Substitutions in an antibody Fv against a bacterial TusA-related sulfurtransferase

The target is a bacterial TusA-related sulfurtransferase: MAIHYLDMLGEICPHPLHMAQAKMDKLKSGDVLVIESDFSRSVRNLLAWADKQGYKFDVEEVEKGIWQVKITKC

The starting Fv, with each chain numbered sequentially, is: VH: QVQLQETGGGLVQPGGSMKISCVTSGFTYKFRPMSWVRQSPGKGLEWVAEIIKFINLITTYYAPSVKGRFTVSRDDSQNMVYLQMNNLRAEDTGIYYCAQKKSFKYGMDYWGQGTTVTVSS VL: DIVLTQTPLTLPVSPGQRATISCRASQSLDDFGDIYLNWYQQKPGQPPKLLVHAASKLASGVPARFSGSGSGTDFTLTIHPVEPEDFATYYCQQTTDYPLTFGGGTKLEIK

Folding the sequences together gives this model.
Amino acid sequence: MAIHYLDMLGEICPHPLHMAQAKMDKLKSGDVLVIESDFSRSVRNLLAWADKQGYKFDVEEVEKGIWQVKITKC
Amino acid sequence: QVQLQETGGGLVQPGGSMKISCVTSGFTYKFRPMSWVRQSPGKGLEWVAEIIKFINLITTYYAPSVKGRFTVSRDDSQNMVYLQMNNLRAEDTGIYYCAQKKSFKYGMDYWGQGTTVTVSS
Amino acid sequence: DIVLTQTPLTLPVSPGQRATISCRASQSLDDFGDIYLNWYQQKPGQPPKLLVHAASKLASGVPARFSGSGSGTDFTLTIHPVEPEDFATYYCQQTTDYPLTFGGGTKLEIK
Repeated sequence: MAIHYLDMLGEICPHPLHMAQAKMDKLKSGDVLVIESDFSRSVRNLLAWADKQGYKFDVEEVEKGIWQVKITKC
Repeated sequence: QVQLQETGGGLVQPGGSMKISCVTSGFTYKFRPMSWVRQSPGKGLEWVAEIIKFINLITTYYAPSVKGRFTVSRDDSQNMVYLQMNNLRAEDTGIYYCAQKKSFKYGMDYWGQGTTVTVSS
Repeated sequence: DIVLTQTPLTLPVSPGQRATISCRASQSLDDFGDIYLNWYQQKPGQPPKLLVHAASKLASGVPARFSGSGSGTDFTLTIHPVEPEDFATYYCQQTTDYPLTFGGGTKLEIK
């Protein structure tokens, strides 16, 4: 299990989803992508996309207006 | 607002062990990365270790020079970050700073004053 | 590991002049439009102080006479005009990938 990070602070749609897809395509099964975002719409889109892909995910607002999203490639 | 203070430095013999601590005062930022950075006299800065908390995942990273000998850990209930240093060598001598990053890929915007570790026979 | 090479090692300047410090990375520090290069100032007996993050963004409270620029592998910190309080050692740092690494430092000295 390798852990990869994607900093999306200051990123707006549609770039965040494209960035996440590009990163996940390079990962192996069981690898984890952790994303930090300050744009709630991007977080919602990421979770919807991850759910559609069958990936496991967690999300937490770690500071006001900042979210961490954890996505596990299945 | 955030203040960091290192403690626990001192003199230790080669091959010995030492644990140094970093206490955070002020508002707690448990999800911000915490790093240890060292500096020997007349030399530059060397990143040593980092501990990051992502939701329910705690991840640690180490510089190659200390991997297998040093362990970084945290106790969020006491606002403490620790660096356990085993099998110490002369080249481990220096001032050890703890630092907080705004996020895992950003710069270190809060630093402690440092604690000195001296490894000498 | 990403190696950062700073030049010059020592930079003598007079107050009021321009100082230019270079940092060269062994591989690109760009990642999806973000640049993970930071600059720090350190005075004797003090911890480092963050000056610039993301290659060009000034940290809070840093005077406008400091500026960062660059992308890819080549980065510059510029101080213009140099003030007496600016004589210190400057370090670049990359946070693109682990292990995190610093440049060797540039000592800005009074000429």

All structures and effects described here come from computational prediction, not measurement, and real binding may differ.

The first design makes heavy-chain Phe104→Ile in CDR-H3, where the phenylalanine rests against Tyr5 and Leu6 on a target strand. The predicted effect on binding is essentially nil. Isoleucine keeps the Tyr5 contact and gives up Leu6, suggesting that an aromatic ring is not essential here. The starting sequence remains the working design.

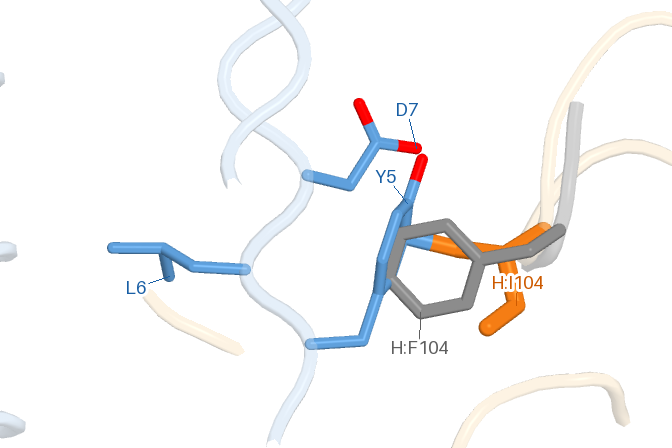
Heavy-chain Phe104→Ile beside target Tyr5, Leu6 and Asp7, with the old side chain gray, the new one orange and target residues blue. The close-ups each come from a single predicted structure, whose polar contacts are dashed; a bond that most other predictions lack is treated as absent in the text.

Light-chain Phe32→Trp enlarges a CDR-L1 ring that lies against Ala22 and Lys23 on a target helix. The computed verdict is no real change in binding. Tryptophan keeps Ala22 and trades Lys23 for Met19, apparently an even exchange, so Phe32 stays.

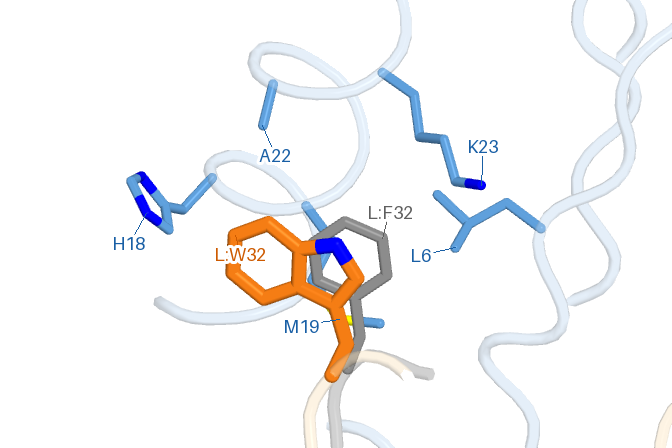
Light-chain Phe32→Trp with target Leu6, His18, Met19, Ala22 and Lys23.

Light-chain Asp34→Lys reverses a charge in CDR-L1, where the aspartate sits close to Glu11, an acidic residue in a target loop. This variant's modelled grip on the target is far tighter than before. The lysine forms salt bridges with target Asp7 and Glu11 and a hydrogen bond to the Asp7 backbone. Elsewhere, the heavy-chain Ile55 backbone gains a hydrogen bond to target Lys70, and heavy-chain Ser103 gains one to target Glu36. Turning repulsion into attraction is the likely cause, and this becomes the working design.

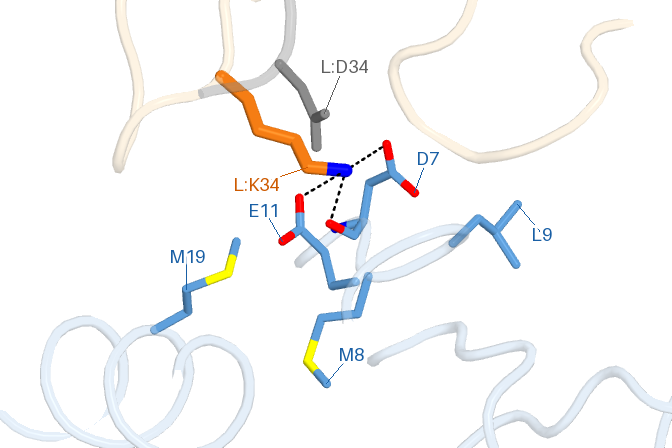
Light-chain Asp34→Lys with target Asp7, Met8, Leu9, Glu11 and Met19.

Heavy-chain Ile55→Ala shortens a CDR-H2 side chain that lies across target strand residues Asp58, Val59, Glu60 and Gln68, while its backbone hydrogen-bonds to Gln68 and Lys70. With alanine, the binder is predicted to hold the target much less firmly. The residue only grazes Glu60 and Gln68, and its backbone hydrogen bonds disappear. Even among polar neighbors a hydrophobic side chain can cover useful surface, and this one probably also seats the loop for hydrogen bonding. Ile55 is kept.

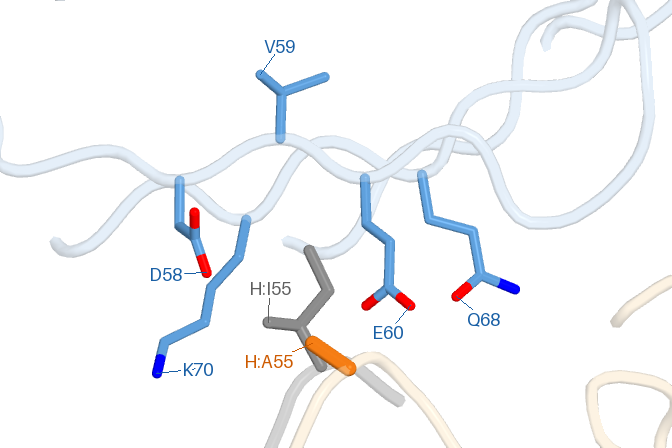
Heavy-chain Ile55→Ala with target Asp58, Val59, Glu60, Gln68 and Lys70.

Heavy-chain Phe104→His puts a smaller, polar ring at a position that, in the working design, contacts target Tyr5, Val34 and Glu36. The variant is expected to roughly match the working design as a binder. Histidine stays against Tyr5 and makes a backbone hydrogen bond with Glu36, while hydrogen bonds elsewhere are both lost and gained. These changes seem to balance, and the substitution is not adopted.

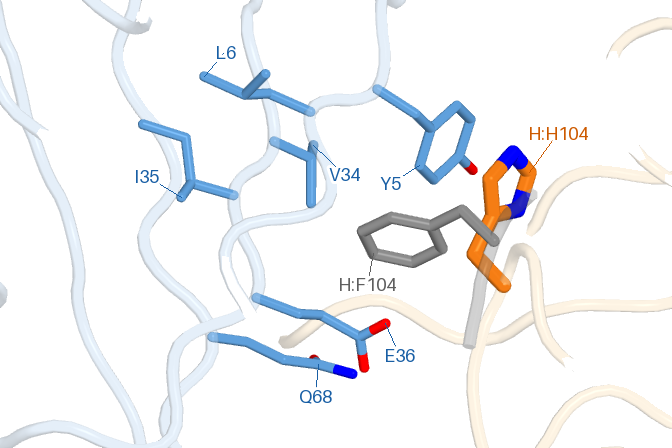
Heavy-chain Phe104→His with target Tyr5, Leu6, Val34, Ile35, Glu36 and Gln68.

Heavy-chain Phe104→Leu replaces the same ring, lying against target Tyr5, Val34 and Glu36, with an aliphatic side chain. In the model, this appears to leave binding unaffected. Leucine retains only Tyr5, while light-chain Phe32 picks up target Leu6 and Met19. The Val34 and Glu36 contacts may add little, or be easily offset. The working design stands.

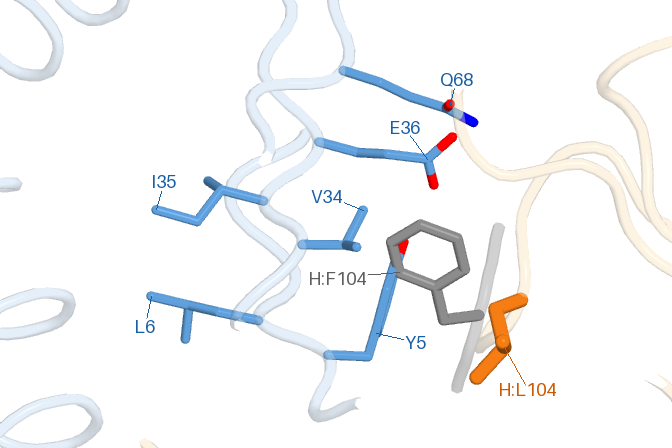
Heavy-chain Phe104→Leu with target Tyr5, Leu6, Val34, Ile35, Glu36 and Gln68.

Heavy-chain Phe104→Tyr adds a hydroxyl to that ring beside target Tyr5, Val34 and Glu36. The computed effect on binding is neutral. Tyrosine, too, keeps only Tyr5. Every residue tried here preserves that contact, so covering Tyr5 may be the position's main job, one that quite different side chains can do. Phe104 remains.

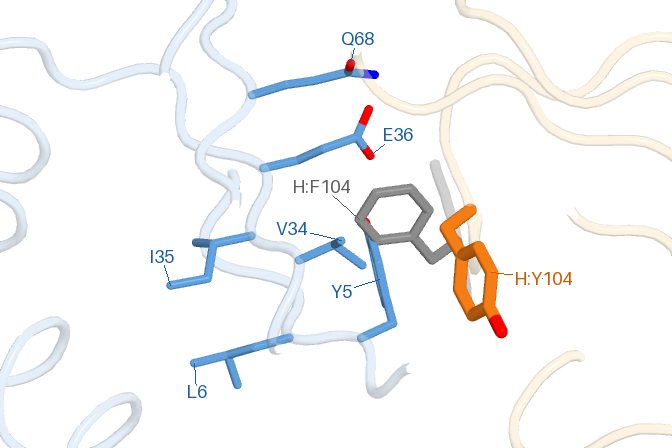
Heavy-chain Phe104→Tyr with target Tyr5, Leu6, Val34, Ile35, Glu36 and Gln68.

Light-chain Lys34→Glu places an acid where the lysine pairs with target Asp7 and Glu11. The predicted verdict is a large impairment of binding. Glutamate faces the like charge of Glu11, the salt bridges vanish, and heavy-chain Ile55, Tyr61 and Ser103 lose hydrogen bonds to target Lys70, Tyr5 and Glu36, respectively. Both acids fare poorly here although glutamate has the longer reach, which points to charge as the deciding property. Lys34 is retained.

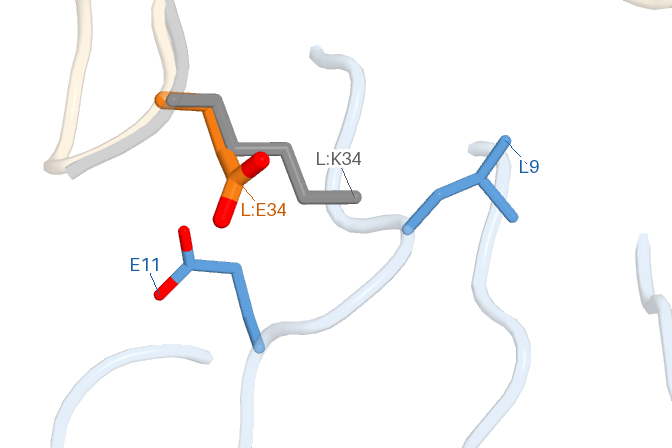
Light-chain Lys34→Glu near target Leu9 and Glu11, with the old binder overlaid on the new pose.

Heavy-chain Ile55→Val removes a single carbon from the side chain spanning target Asp58, Val59, Glu60 and Gln68. The modelled grip is about as tight as before. Valine still meets Asp58 and Glu60 and preserves the backbone hydrogen bonds to Gln68 and Lys70, while neighboring heavy-chain Asn56 gains hydrogen bonds to target Asp58 and Lys70. Unlike alanine, a branched side chain seems large enough to keep the loop seated. With no clear gain, Ile55 stays.

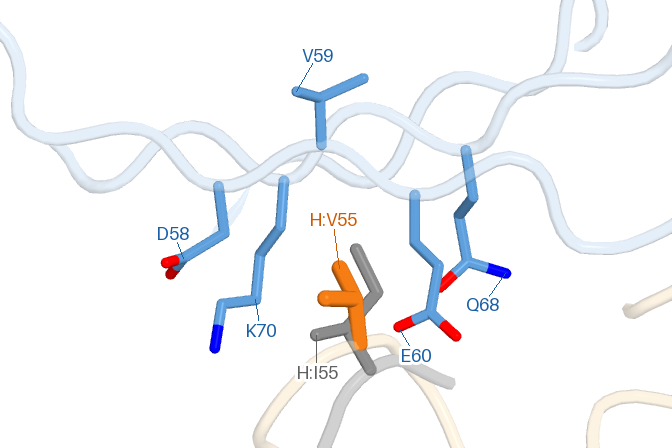
Heavy-chain Ile55→Val with target Asp58, Val59, Glu60, Gln68 and Lys70.

Heavy-chain Phe54→Ile alters the preceding CDR-H2 residue, whose ring sits against Tyr5, Val34 and Gln68 on the target's strands. With isoleucine, the binder is predicted to hold the target much more firmly. The new residue keeps Tyr5 and Val34, while heavy-chain Phe104 takes up target Gln68 and heavy-chain Ser103 reaches target Leu9. The contacts alone do not explain so large a gain, but a more compact side chain may let CDR-H2 and CDR-H3 settle better against the target. Ile54 enters the working design.

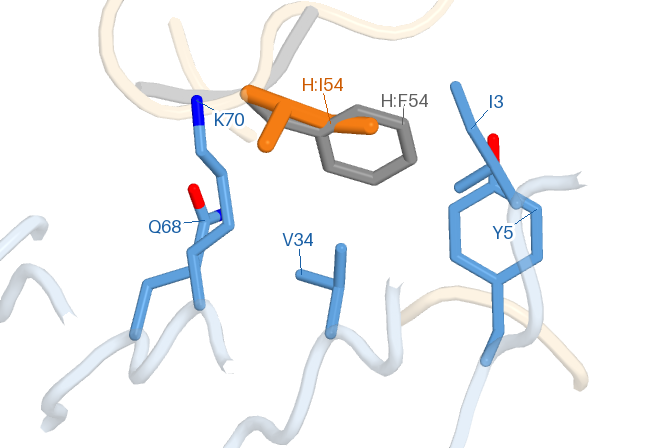
Heavy-chain Phe54→Ile with target Ile3, Tyr5, Val34, Gln68 and Lys70.

Heavy-chain Ile54→Leu keeps the size of the residue touching target Tyr5 and Val34 but moves its branch point outward. The variant is expected to plainly outperform the working design as a binder. Leucine holds both contacts and adds target Ile3 and Gln68, although heavy-chain Phe104 lets go of Gln68 and light-chain Lys34 loses its hydrogen bond to the target's Asp7 backbone. Since leucine and isoleucine are isomers, better shape matching is the likely explanation. Leu54 is carried forward.

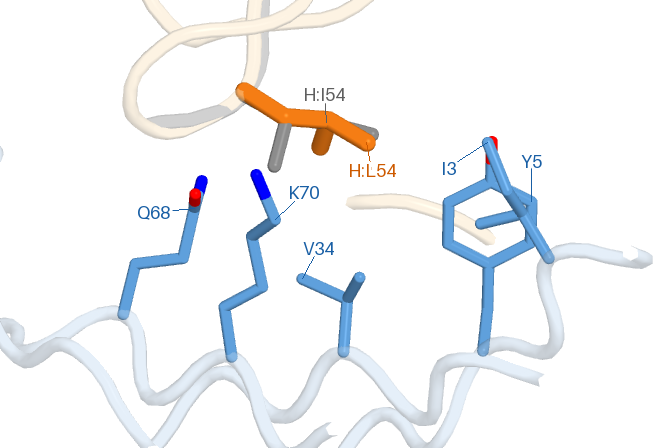
Heavy-chain Ile54→Leu with target Ile3, Tyr5, Val34, Gln68 and Lys70.

Heavy-chain Phe31→Asn brings a small amide to CDR-H1, where the ring lies over target Glu60 and Val62. In the model, this appears to weaken binding. Asparagine touches only Val62, and heavy-chain Leu54 and Thr59 lose their respective contacts with target Gln68 and Tyr5. Light-chain Lys34 renews its bonds to target Asp7, but that seemingly cannot replace the broad nonpolar cover of the ring. Phe31 is kept.

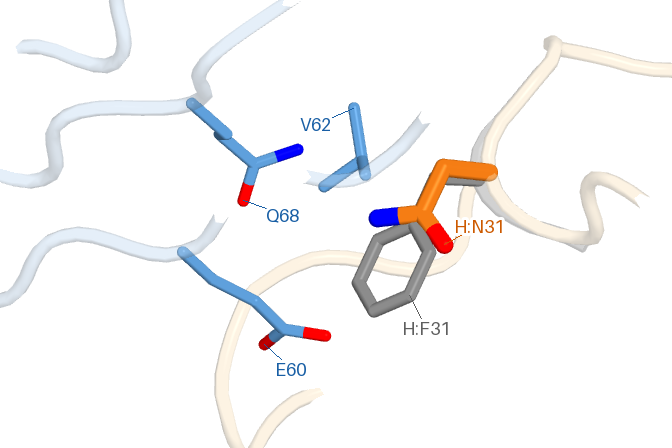
Heavy-chain Phe31→Asn with target Glu60, Val62 and Gln68.

Heavy-chain Leu57→Asp introduces a charge at a CDR-H2 position that leans on target Ile3. The predicted effect on binding is negligible. Aspartate merely brushes Ile3 and Lys70, forming no salt bridge, and heavy-chain Leu54 loses target Gln68. The leucine's contact is probably peripheral, and the working design is unchanged.

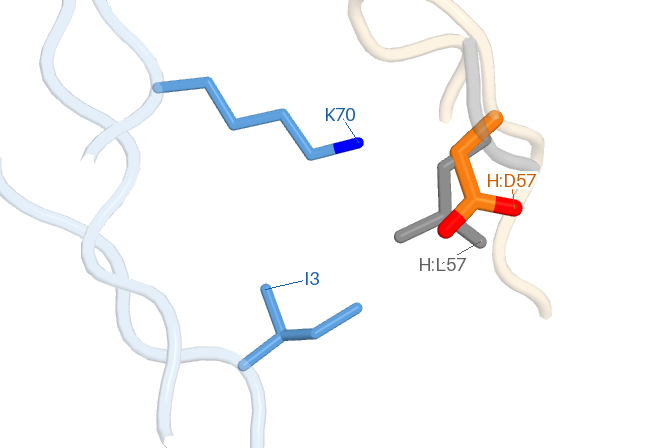
Heavy-chain Leu57→Asp with target Ile3 and Lys70.

Heavy-chain Arg32→Thr replaces a CDR-H1 residue that lies along target Glu63 and forms a salt bridge with it. The computed verdict is severely impaired binding. Threonine makes no lasting contact with the target. Heavy-chain Ile55 also loses side-chain contact with target Lys70, and heavy-chain Lys102 and Ser103 come away from target Leu9. Arginine's length and charge probably provide an anchor that helps position the other loops, so Arg32 stays.

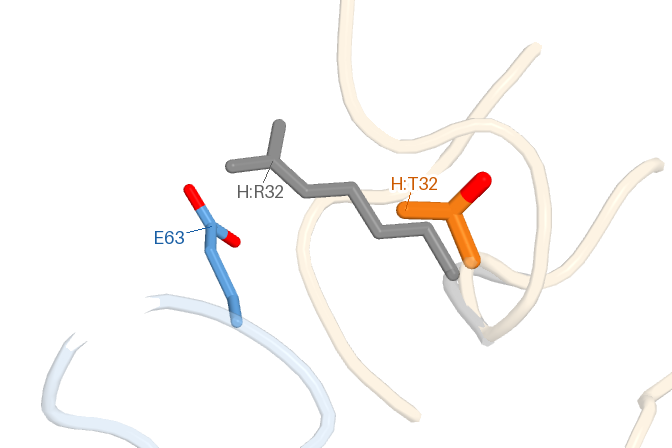
Heavy-chain Arg32→Thr with target Glu63.

Heavy-chain Lys53→Ser shortens a CDR-H2 residue that has only a glancing contact with target Gln68. The variant's predicted grip is looser than before. Serine is just as marginal to Gln68, and light-chain Lys34 even regains its hydrogen bond to the target's Asp7 backbone, so the contacts do not explain the decline. The lysine might support the loop's shape or attract the acidic target surface from a distance. It is retained.

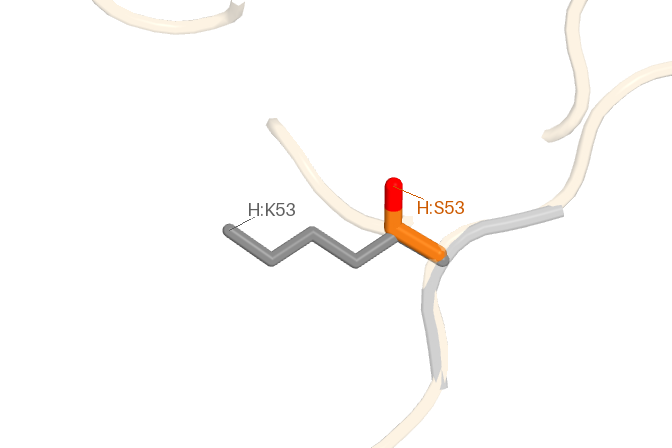
Heavy-chain Lys53→Ser, with no target residue near enough to be drawn.

Heavy-chain Thr59→Trp puts a large ring in CDR-H2 where the threonine hydrogen-bonds to target Tyr5. With tryptophan, the binder is expected to hold the target far less firmly. The ring reaches target Ile3, but the hydrogen bond is gone. Heavy-chain Leu54 loses target Tyr5 and Gln68, and heavy-chain Ile55 loses its backbone hydrogen bond to Gln68. The added bulk probably pries the loop away from the strands, and Thr59 remains.

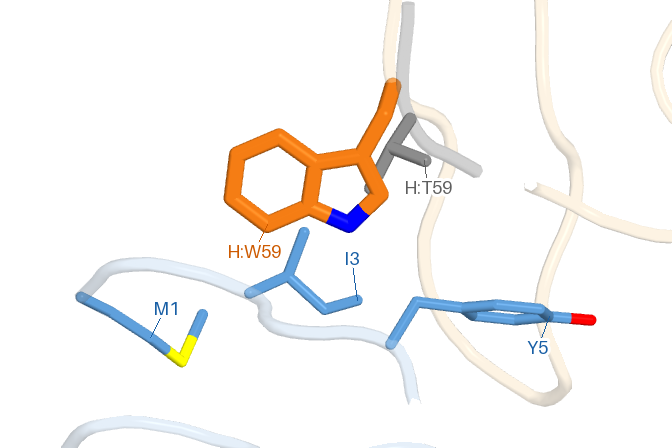
Heavy-chain Thr59→Trp with target Met1, Ile3 and Tyr5.

The best design overall carries light-chain Asp34→Lys + heavy-chain Phe54→Leu. It is predicted to bind far better than the starting Fv, with a confidently modelled interface, and its sequence is: VH: QVQLQETGGGLVQPGGSMKISCVTSGFTYKFRPMSWVRQSPGKGLEWVAEIIKLINLITTYYAPSVKGRFTVSRDDSQNMVYLQMNNLRAEDTGIYYCAQKKSFKYGMDYWGQGTTVTVSS VL: DIVLTQTPLTLPVSPGQRATISCRASQSLDDFGKIYLNWYQQKPGQPPKLLVHAASKLASGVPARFSGSGSGTDFTLTIHPVEPEDFATYYCQQTTDYPLTFGGGTKLEIK

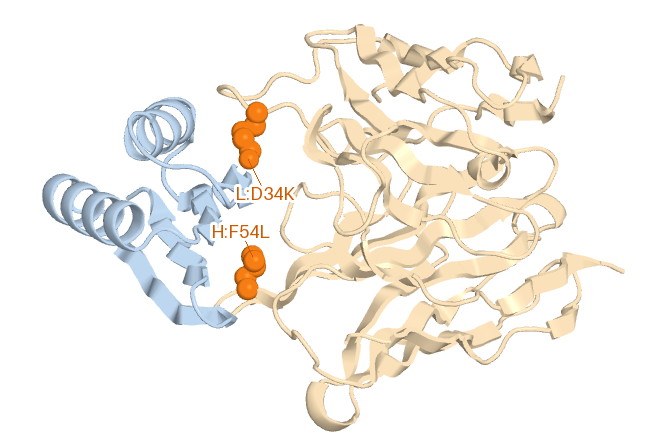
The whole final complex, with the target pale blue, the binder pale orange and side chains that differ from the start shown as orange spheres.

Against this target, the predictions favor a close nonpolar fit to the strands, supported by positive charges that meet acidic residues. Target Ile3, Tyr5, Val34 and Gln68 are best served by an aliphatic residue at heavy-chain 54, with leucine ahead of isoleucine and both ahead of phenylalanine. Heavy-chain 55 calls for a branched side chain, isoleucine or valine, over target Asp58 and Glu60, with its backbone bonded to Gln68 and Lys70. Heavy-chain Phe31 covers target Glu60 and Val62, and the small, polar heavy-chain Thr59 suits target Tyr5. The favored charges are light-chain Lys34 facing target Glu11 and heavy-chain Arg32 facing target Glu63. Heavy-chain Lys53 is also preferred to serine, for reasons that remain unclear.

The predictions disfavor an acid at light-chain 34, great bulk at heavy-chain 59, alanine at heavy-chain 55, and short polar replacements at heavy-chain 31 and 32. Heavy-chain 57 and 104 and light-chain 32 all touch the target, yet they tolerate the substitutions tried and show no predicted gain from them.